# Editing a nanobody against a putative pre-16S rRNA nuclease from Chloroflexota

Target sequence: MRTLGLDVGNRRIGISISDGIGIIASPLGYITRTVQSEDVFAILREAAHHGVGHIIIGIPFLANGSIGEQARLVNKFRCELQAQTDLLISTWDERYSTIEAERLLREVGRKPSREKGKVDAAAAAVILQSYLDQQRS

Starting nanobody: QVQLAETGGGLVQPGGARTLSCAASESNVNVGIMGWYRQAPGKPRELVAEIFGEDGIEYGDSLKGRFTISRDNAANTVNLQMNNLAPEDTALYYCNATVLEHRAYYNYWGQGTQVTVSS

The starting nanobody lay against the target helix carrying Asn75, Arg78, Cys79 and Gln82, with its CDR3 loop reaching toward target Ser90 and Tyr131. Numbering runs sequentially along each chain and follows no antibody scheme. All structures and binding effects were computed by a prediction model, and none was measured.

## 1. Positions 96 and 105

The first design changed asparagine 96 to glutamate and tyrosine 105 to valine, both in CDR3. Asn96 had grazed target Gln82, while Tyr105 had rested on target Ser90 and Tyr131.

The calculation strongly disfavored the pair. No reliable binding pose emerged, so neither the added charge nor the lost ring could be singled out.

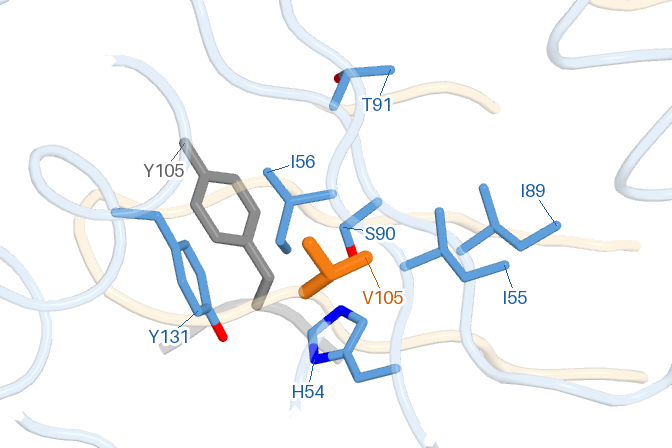
Tyrosine 105 (gray) to valine (orange), overlaid on the earlier pose, with target residues including Ser90, Thr91 and Tyr131 in blue. Dashes in these pictures mark polar contacts in a single prediction; the discussion ignores those that don't recur across predictions.

## 2. Positions 103 and 105

Next came arginine 103 to lysine and tyrosine 105 to tryptophan. Arg103 had lain against target Gln134 and hydrogen-bonded to Gln135 and Ser137; Tyr105 had touched target Ser90 and Tyr131.

Binding was predicted to weaken greatly. Although the edits preserved charge and aromatic character, the complex could not be placed with confidence, leaving the cause unclear.

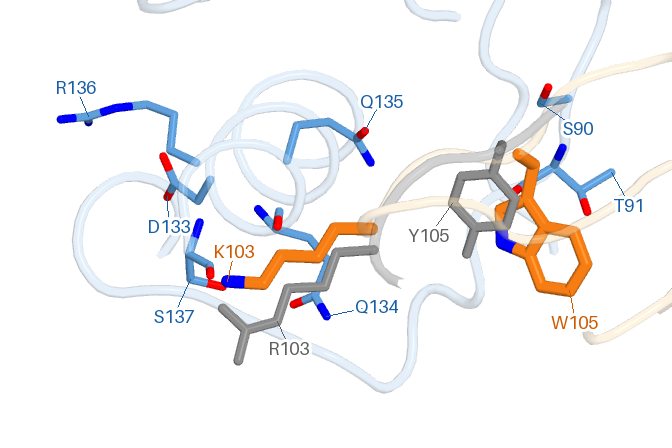
Arginine 103 to lysine and tyrosine 105 to tryptophan, overlaid on the earlier pose near target Ser90, Gln134 and Ser137.

## 3. Position 103

This design changed only arginine 103 to proline, replacing the residue that met target Gln134, Gln135 and Ser137.

The edit was predicted to strengthen binding and entered the working design. Pro103 nestled against target Trp92, Tyr96 and Gln134 and formed a backbone hydrogen bond with Asp93. Binder His102 also reached target Tyr96. A nonpolar side chain probably suited these aromatic rings better than a charged one.

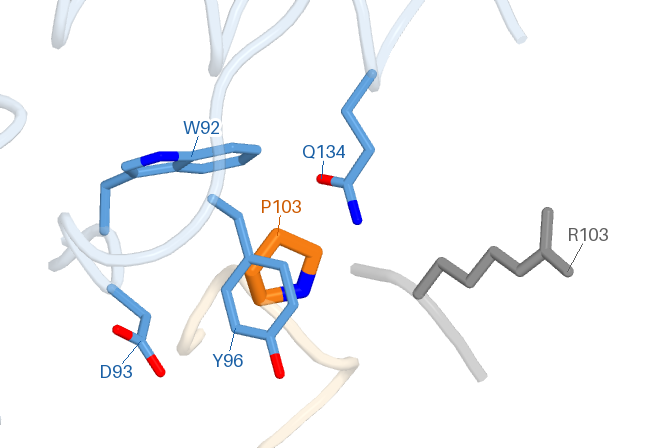
Arginine 103 to proline, with the old binder overlaid on the new pose beside target Trp92, Asp93 and Tyr96.

## 4. Positions 53 and 105

Glycine 53 to arginine, in CDR2, accompanied tyrosine 105 to phenylalanine. Gly53 had brushed target Ile67. Tyr105 by now lay against target Phe61 and Thr91, with its backbone bonded to Ser90 and Thr91.

This combination was heavily disfavored by the calculation and gave no dependable pose. Arginine may not have fitted where glycine sat, but the loss of the tyrosine hydroxyl was not tested separately.

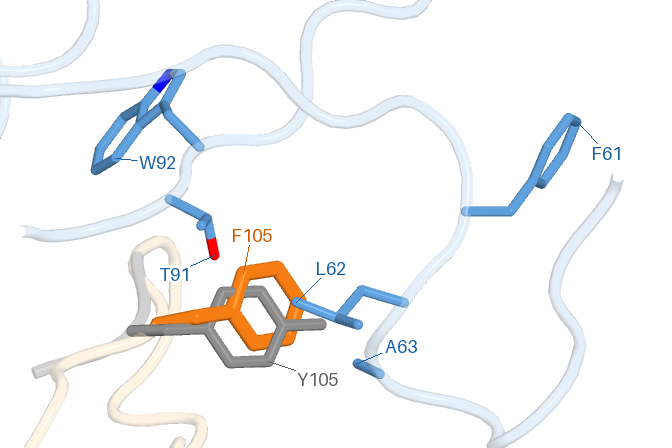
Tyrosine 105 to phenylalanine near target Phe61, Thr91 and Trp92.

## 5. Positions 29 and 98

The edits were valine 29 to leucine in CDR1 and threonine 98 to asparagine in CDR3. Neither old residue had touched the target consistently.

Together they were predicted to strengthen binding greatly, and both joined the working design. Leu29 made no lasting contact, and Asn98 only skimmed target Ile89 and Thr91. Binder Pro103 and Tyr106 gained contacts with target Tyr131, while Pro103 lost its bond to Asp93. The benefit may have come indirectly, through a repositioned CDR3.

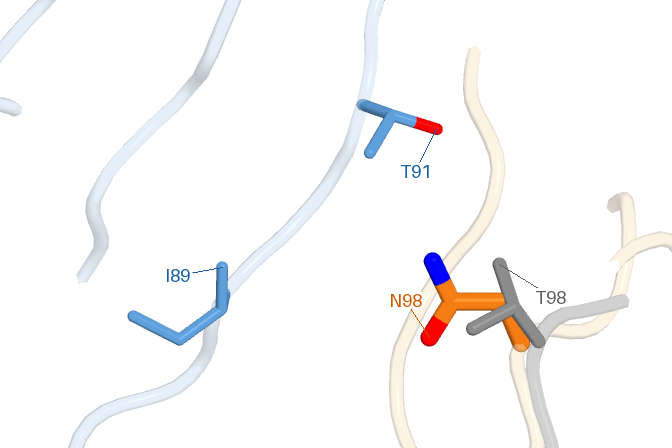
Threonine 98 to asparagine beside target Ile89 and Thr91.

## 6. Position 104

Here alanine 104 to tyrosine enlarged a CDR3 residue that sat against target Tyr131.

A large weakening of binding was predicted. The new ring still touched target Tyr131, but binder Pro103 and Tyr106 lost their contacts with it. The extra bulk probably displaced these neighbors.

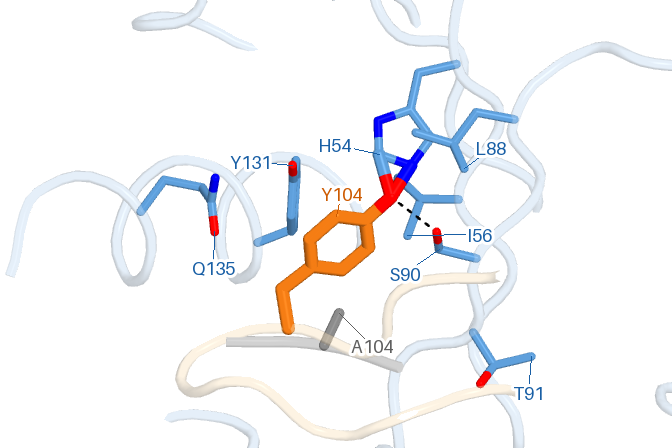
Alanine 104 to tyrosine near target Leu88, Ser90 and Tyr131.

## 7. Positions 58 and 100

Glutamate 58 to isoleucine, in CDR2, was combined with leucine 100 to arginine, in CDR3. Glu58 had lightly touched target Asn75 and Lys76, and Leu100 had no regular partner.

The calculation disfavored the design. Ile58 settled against target Asn75 and Lys76, but Arg100 approached the likewise positive target Arg95, and binder Pro103 and Ala104 left target Tyr131. Charge repulsion may have disturbed the loop in this background.

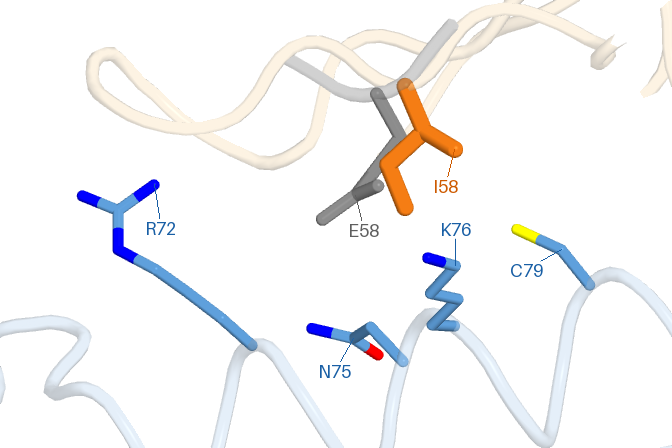
Glutamate 58 to isoleucine beside target Asn75 and Lys76.

## 8. Positions 33 and 105

This design paired isoleucine 33 to threonine, in CDR1, with tyrosine 105 to methionine. Ile33 had leaned on target Arg78, and the Tyr105 backbone had bonded to target Ser90 and Thr91.

The calculation favored the pair, which passed into the working design. Thr33 only grazed target Asn75 and Arg78. Met105 kept the backbone bond to target Thr91 and also packed against it, while binder Phe52 gained contact with target Ala71. A flexible, unbranched side chain may have fitted the strand better, though this comparison did not separate the edits.

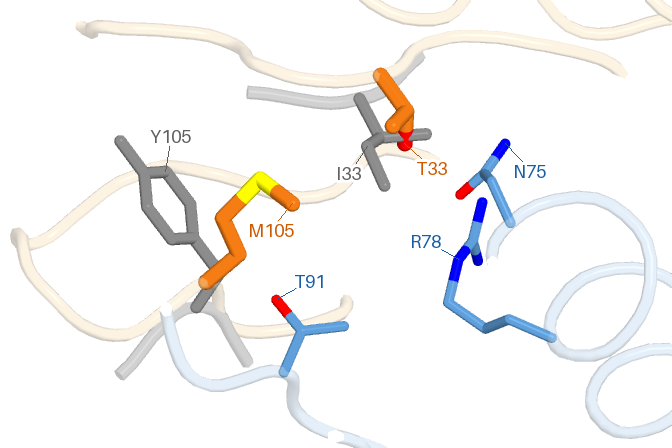
Isoleucine 33 to threonine and tyrosine 105 to methionine, with target Asn75, Arg78 and Thr91.

## 9. Positions 52 and 56

Both edits fell in CDR2: phenylalanine 52 to arginine and glycine 56 to arginine. Phe52 had covered target Ile67, Ala71 and Asn75; Gly56 had just reached target Arg72.

Predicted binding weakened. Arg52 made only glancing contact with target Ile67 and Asn75, and Arg56 with Ile67. Losing the ring's packing, or adding positive charge near target Arg72, could explain the result.

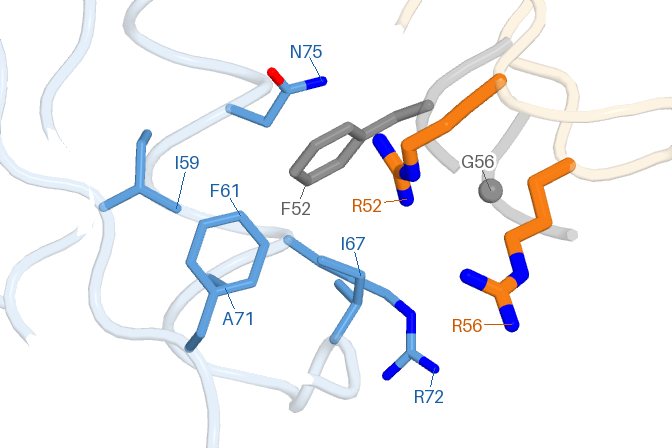
Phenylalanine 52 to arginine and glycine 56 to arginine near target Ile67, Arg72 and Asn75.

## 10. Positions 52 and 107

Phenylalanine 52 to leucine came with asparagine 107 to threonine in CDR3. Phe52 had contacted target Ile67, Ala71 and Asn75, and Asn107 had hydrogen-bonded to target Gln82.

These edits were predicted to weaken binding sharply. Leu52 no longer reached target Ala71, and Thr107 bonded to the backbone of target Ile89 in place of Gln82. Either lost contact may have mattered.

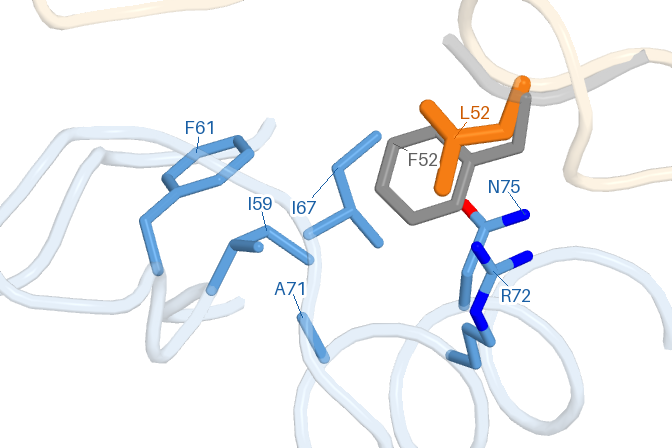
Phenylalanine 52 to leucine among target Ile67, Ala71 and Asn75.

## 11. Position 52

Phenylalanine 52 to leucine was then made alone, replacing the ring over target Ile67, Ala71 and Asn75.

It was disfavored by the calculation, though less severely than the preceding pair. Leu52 retained only target Ile67, suggesting that this patch needed the ring's breadth as well as its hydrophobicity. The milder loss implied that Thr107 had added a cost in design 10.

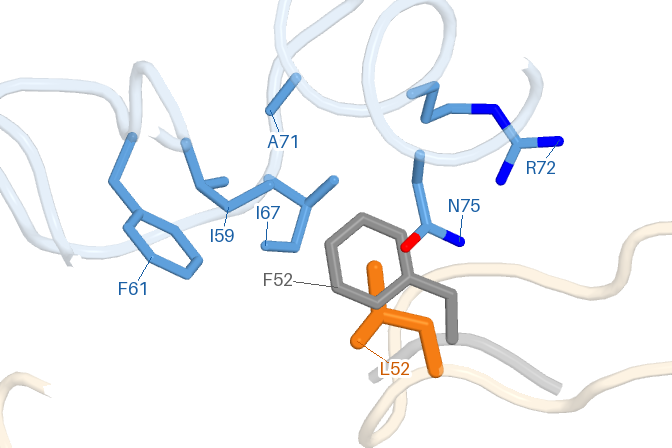
Phenylalanine 52 to leucine, with target Phe61, Ile67 and Ala71.

## 12. Positions 58 and 100

Glutamate 58 to isoleucine and leucine 100 to arginine returned, now alongside binder Thr33 and Met105. Glu58 had formed a salt bridge with target Lys76, while Leu100 still lacked a consistent contact.

This time binding was predicted to strengthen, and the working design took both edits. Ile58 packed against target Lys76, and Arg100 had no lasting contact, even with target Arg95. Avoiding that repulsion may explain the difference from design 7, but the contacts did not explain the gain itself.

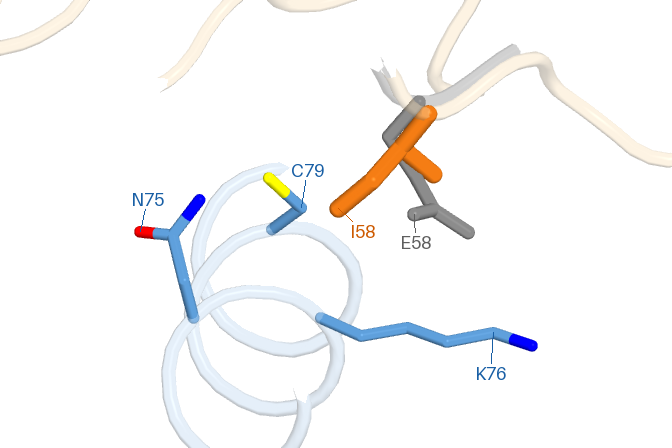
Glutamate 58 to isoleucine near target Asn75, Lys76 and Cys79.

## 13. Position 103

The next edit was proline 103 to methionine. Pro103 had rested on target Trp92 and Tyr96, with a backbone bond to Asp93.

Predicted binding was essentially unchanged, and proline stayed. Met103 preserved those contacts and added a backbone bond to target Gln134, while binder Arg100 paired with target Asp93 but neared Arg95. Nonpolar packing apparently mattered more here than proline's rigidity.

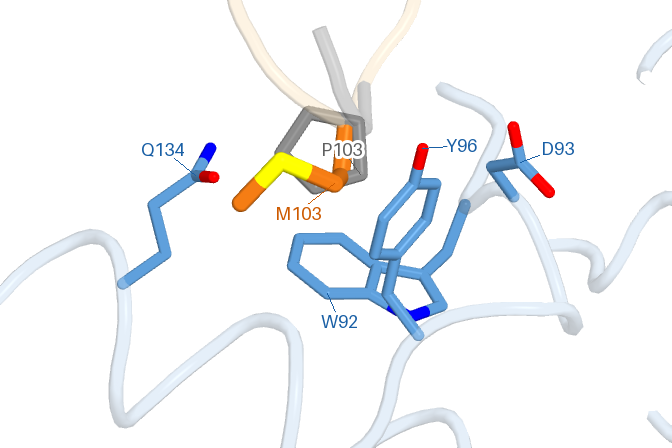
Proline 103 to methionine beside target Trp92, Asp93 and Tyr96.

## 14. Positions 33 and 96

Threonine 33 to glutamate was joined by asparagine 96 to leucine. Thr33 had skimmed target Asn75 and Arg78, and Asn96 had skimmed target Gln82.

The pair was predicted to weaken binding. Glu33 lay against target Arg78 and bonded to Thr91, and Leu96 packed on target Gln82. However, the pose shifted, breaking the bonds from binder Tyr37 to target Cys79 and binder Glu50 to target Asn75. The new contacts probably did not repay these losses.

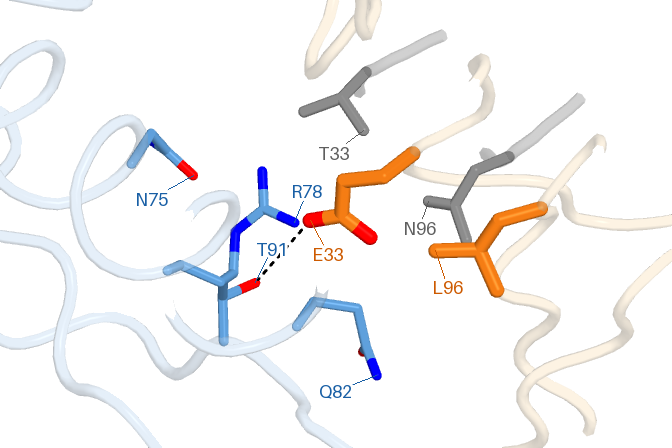
Threonine 33 to glutamate and asparagine 96 to leucine, with target Arg78, Gln82 and Thr91.

## 15. Position 105

Methionine 105 to tyrosine restored the original residue where Met105 had packed on target Thr91 and bonded to its backbone.

The calculation strongly disfavored the reversal. Tyr105 kept the backbone bond but packed against target Phe61 instead, and binder Arg100 drew close to target Arg95. Methionine therefore mattered in this background, perhaps by holding the loop in a better position.

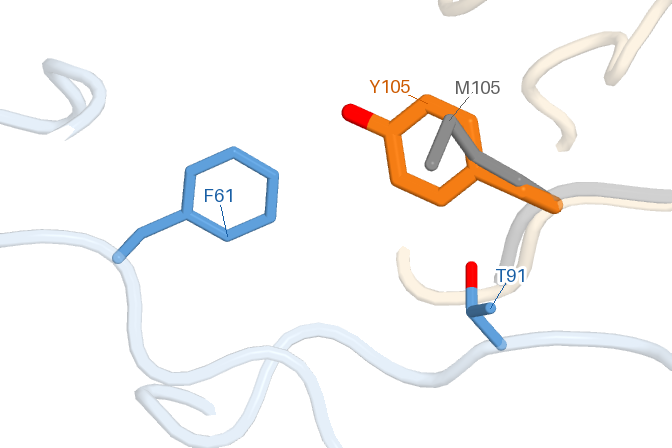
Methionine 105 to tyrosine near target Phe61 and Thr91.

Design 12 was the best overall, with a confidently modelled interface and far stronger predicted binding than the start. It carried Leu29, Thr33, Ile58, Asn98, Arg100, Pro103 and Met105.

Final nanobody: QVQLAETGGGLVQPGGARTLSCAASESNLNVGTMGWYRQAPGKPRELVAEIFGEDGIIYGDSLKGRFTISRDNAANTVNLQMNNLAPEDTALYYCNANVREHPAMYNYWGQGTQVTVSS

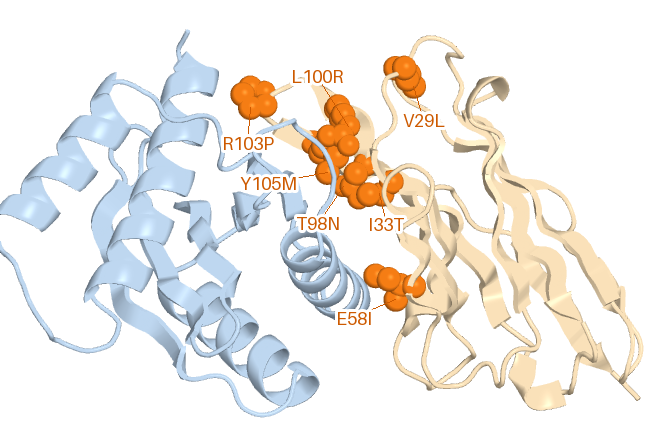
The final complex, with the target pale blue, the binder pale orange and side chains that differ from the start as orange spheres.

Along the target helix, the predictions favored an aromatic ring at binder position 52, spanning target Phe61, Ile67, Ala71 and Asn75. Binder Glu50 and Asp55 paired with target Arg78 and Arg72. Framework residues Tyr37, Arg45, Leu47 and Trp109 covered the target from Cys79 to Asp86, although none of these six positions was varied.

In CDR3, the predictions favored proline or methionine at 103 against target Trp92 and Tyr96, a small residue at 104, methionine at 105 along target Thr91, and probably asparagine at 107 for target Gln82. They disfavored tyrosine at 104, leucine at 52, and the paired arginines in CDR2. Ile58 with Arg100 was favored only once Thr33 and Met105 were present, and positive charge close to target Arg95 appeared best avoided.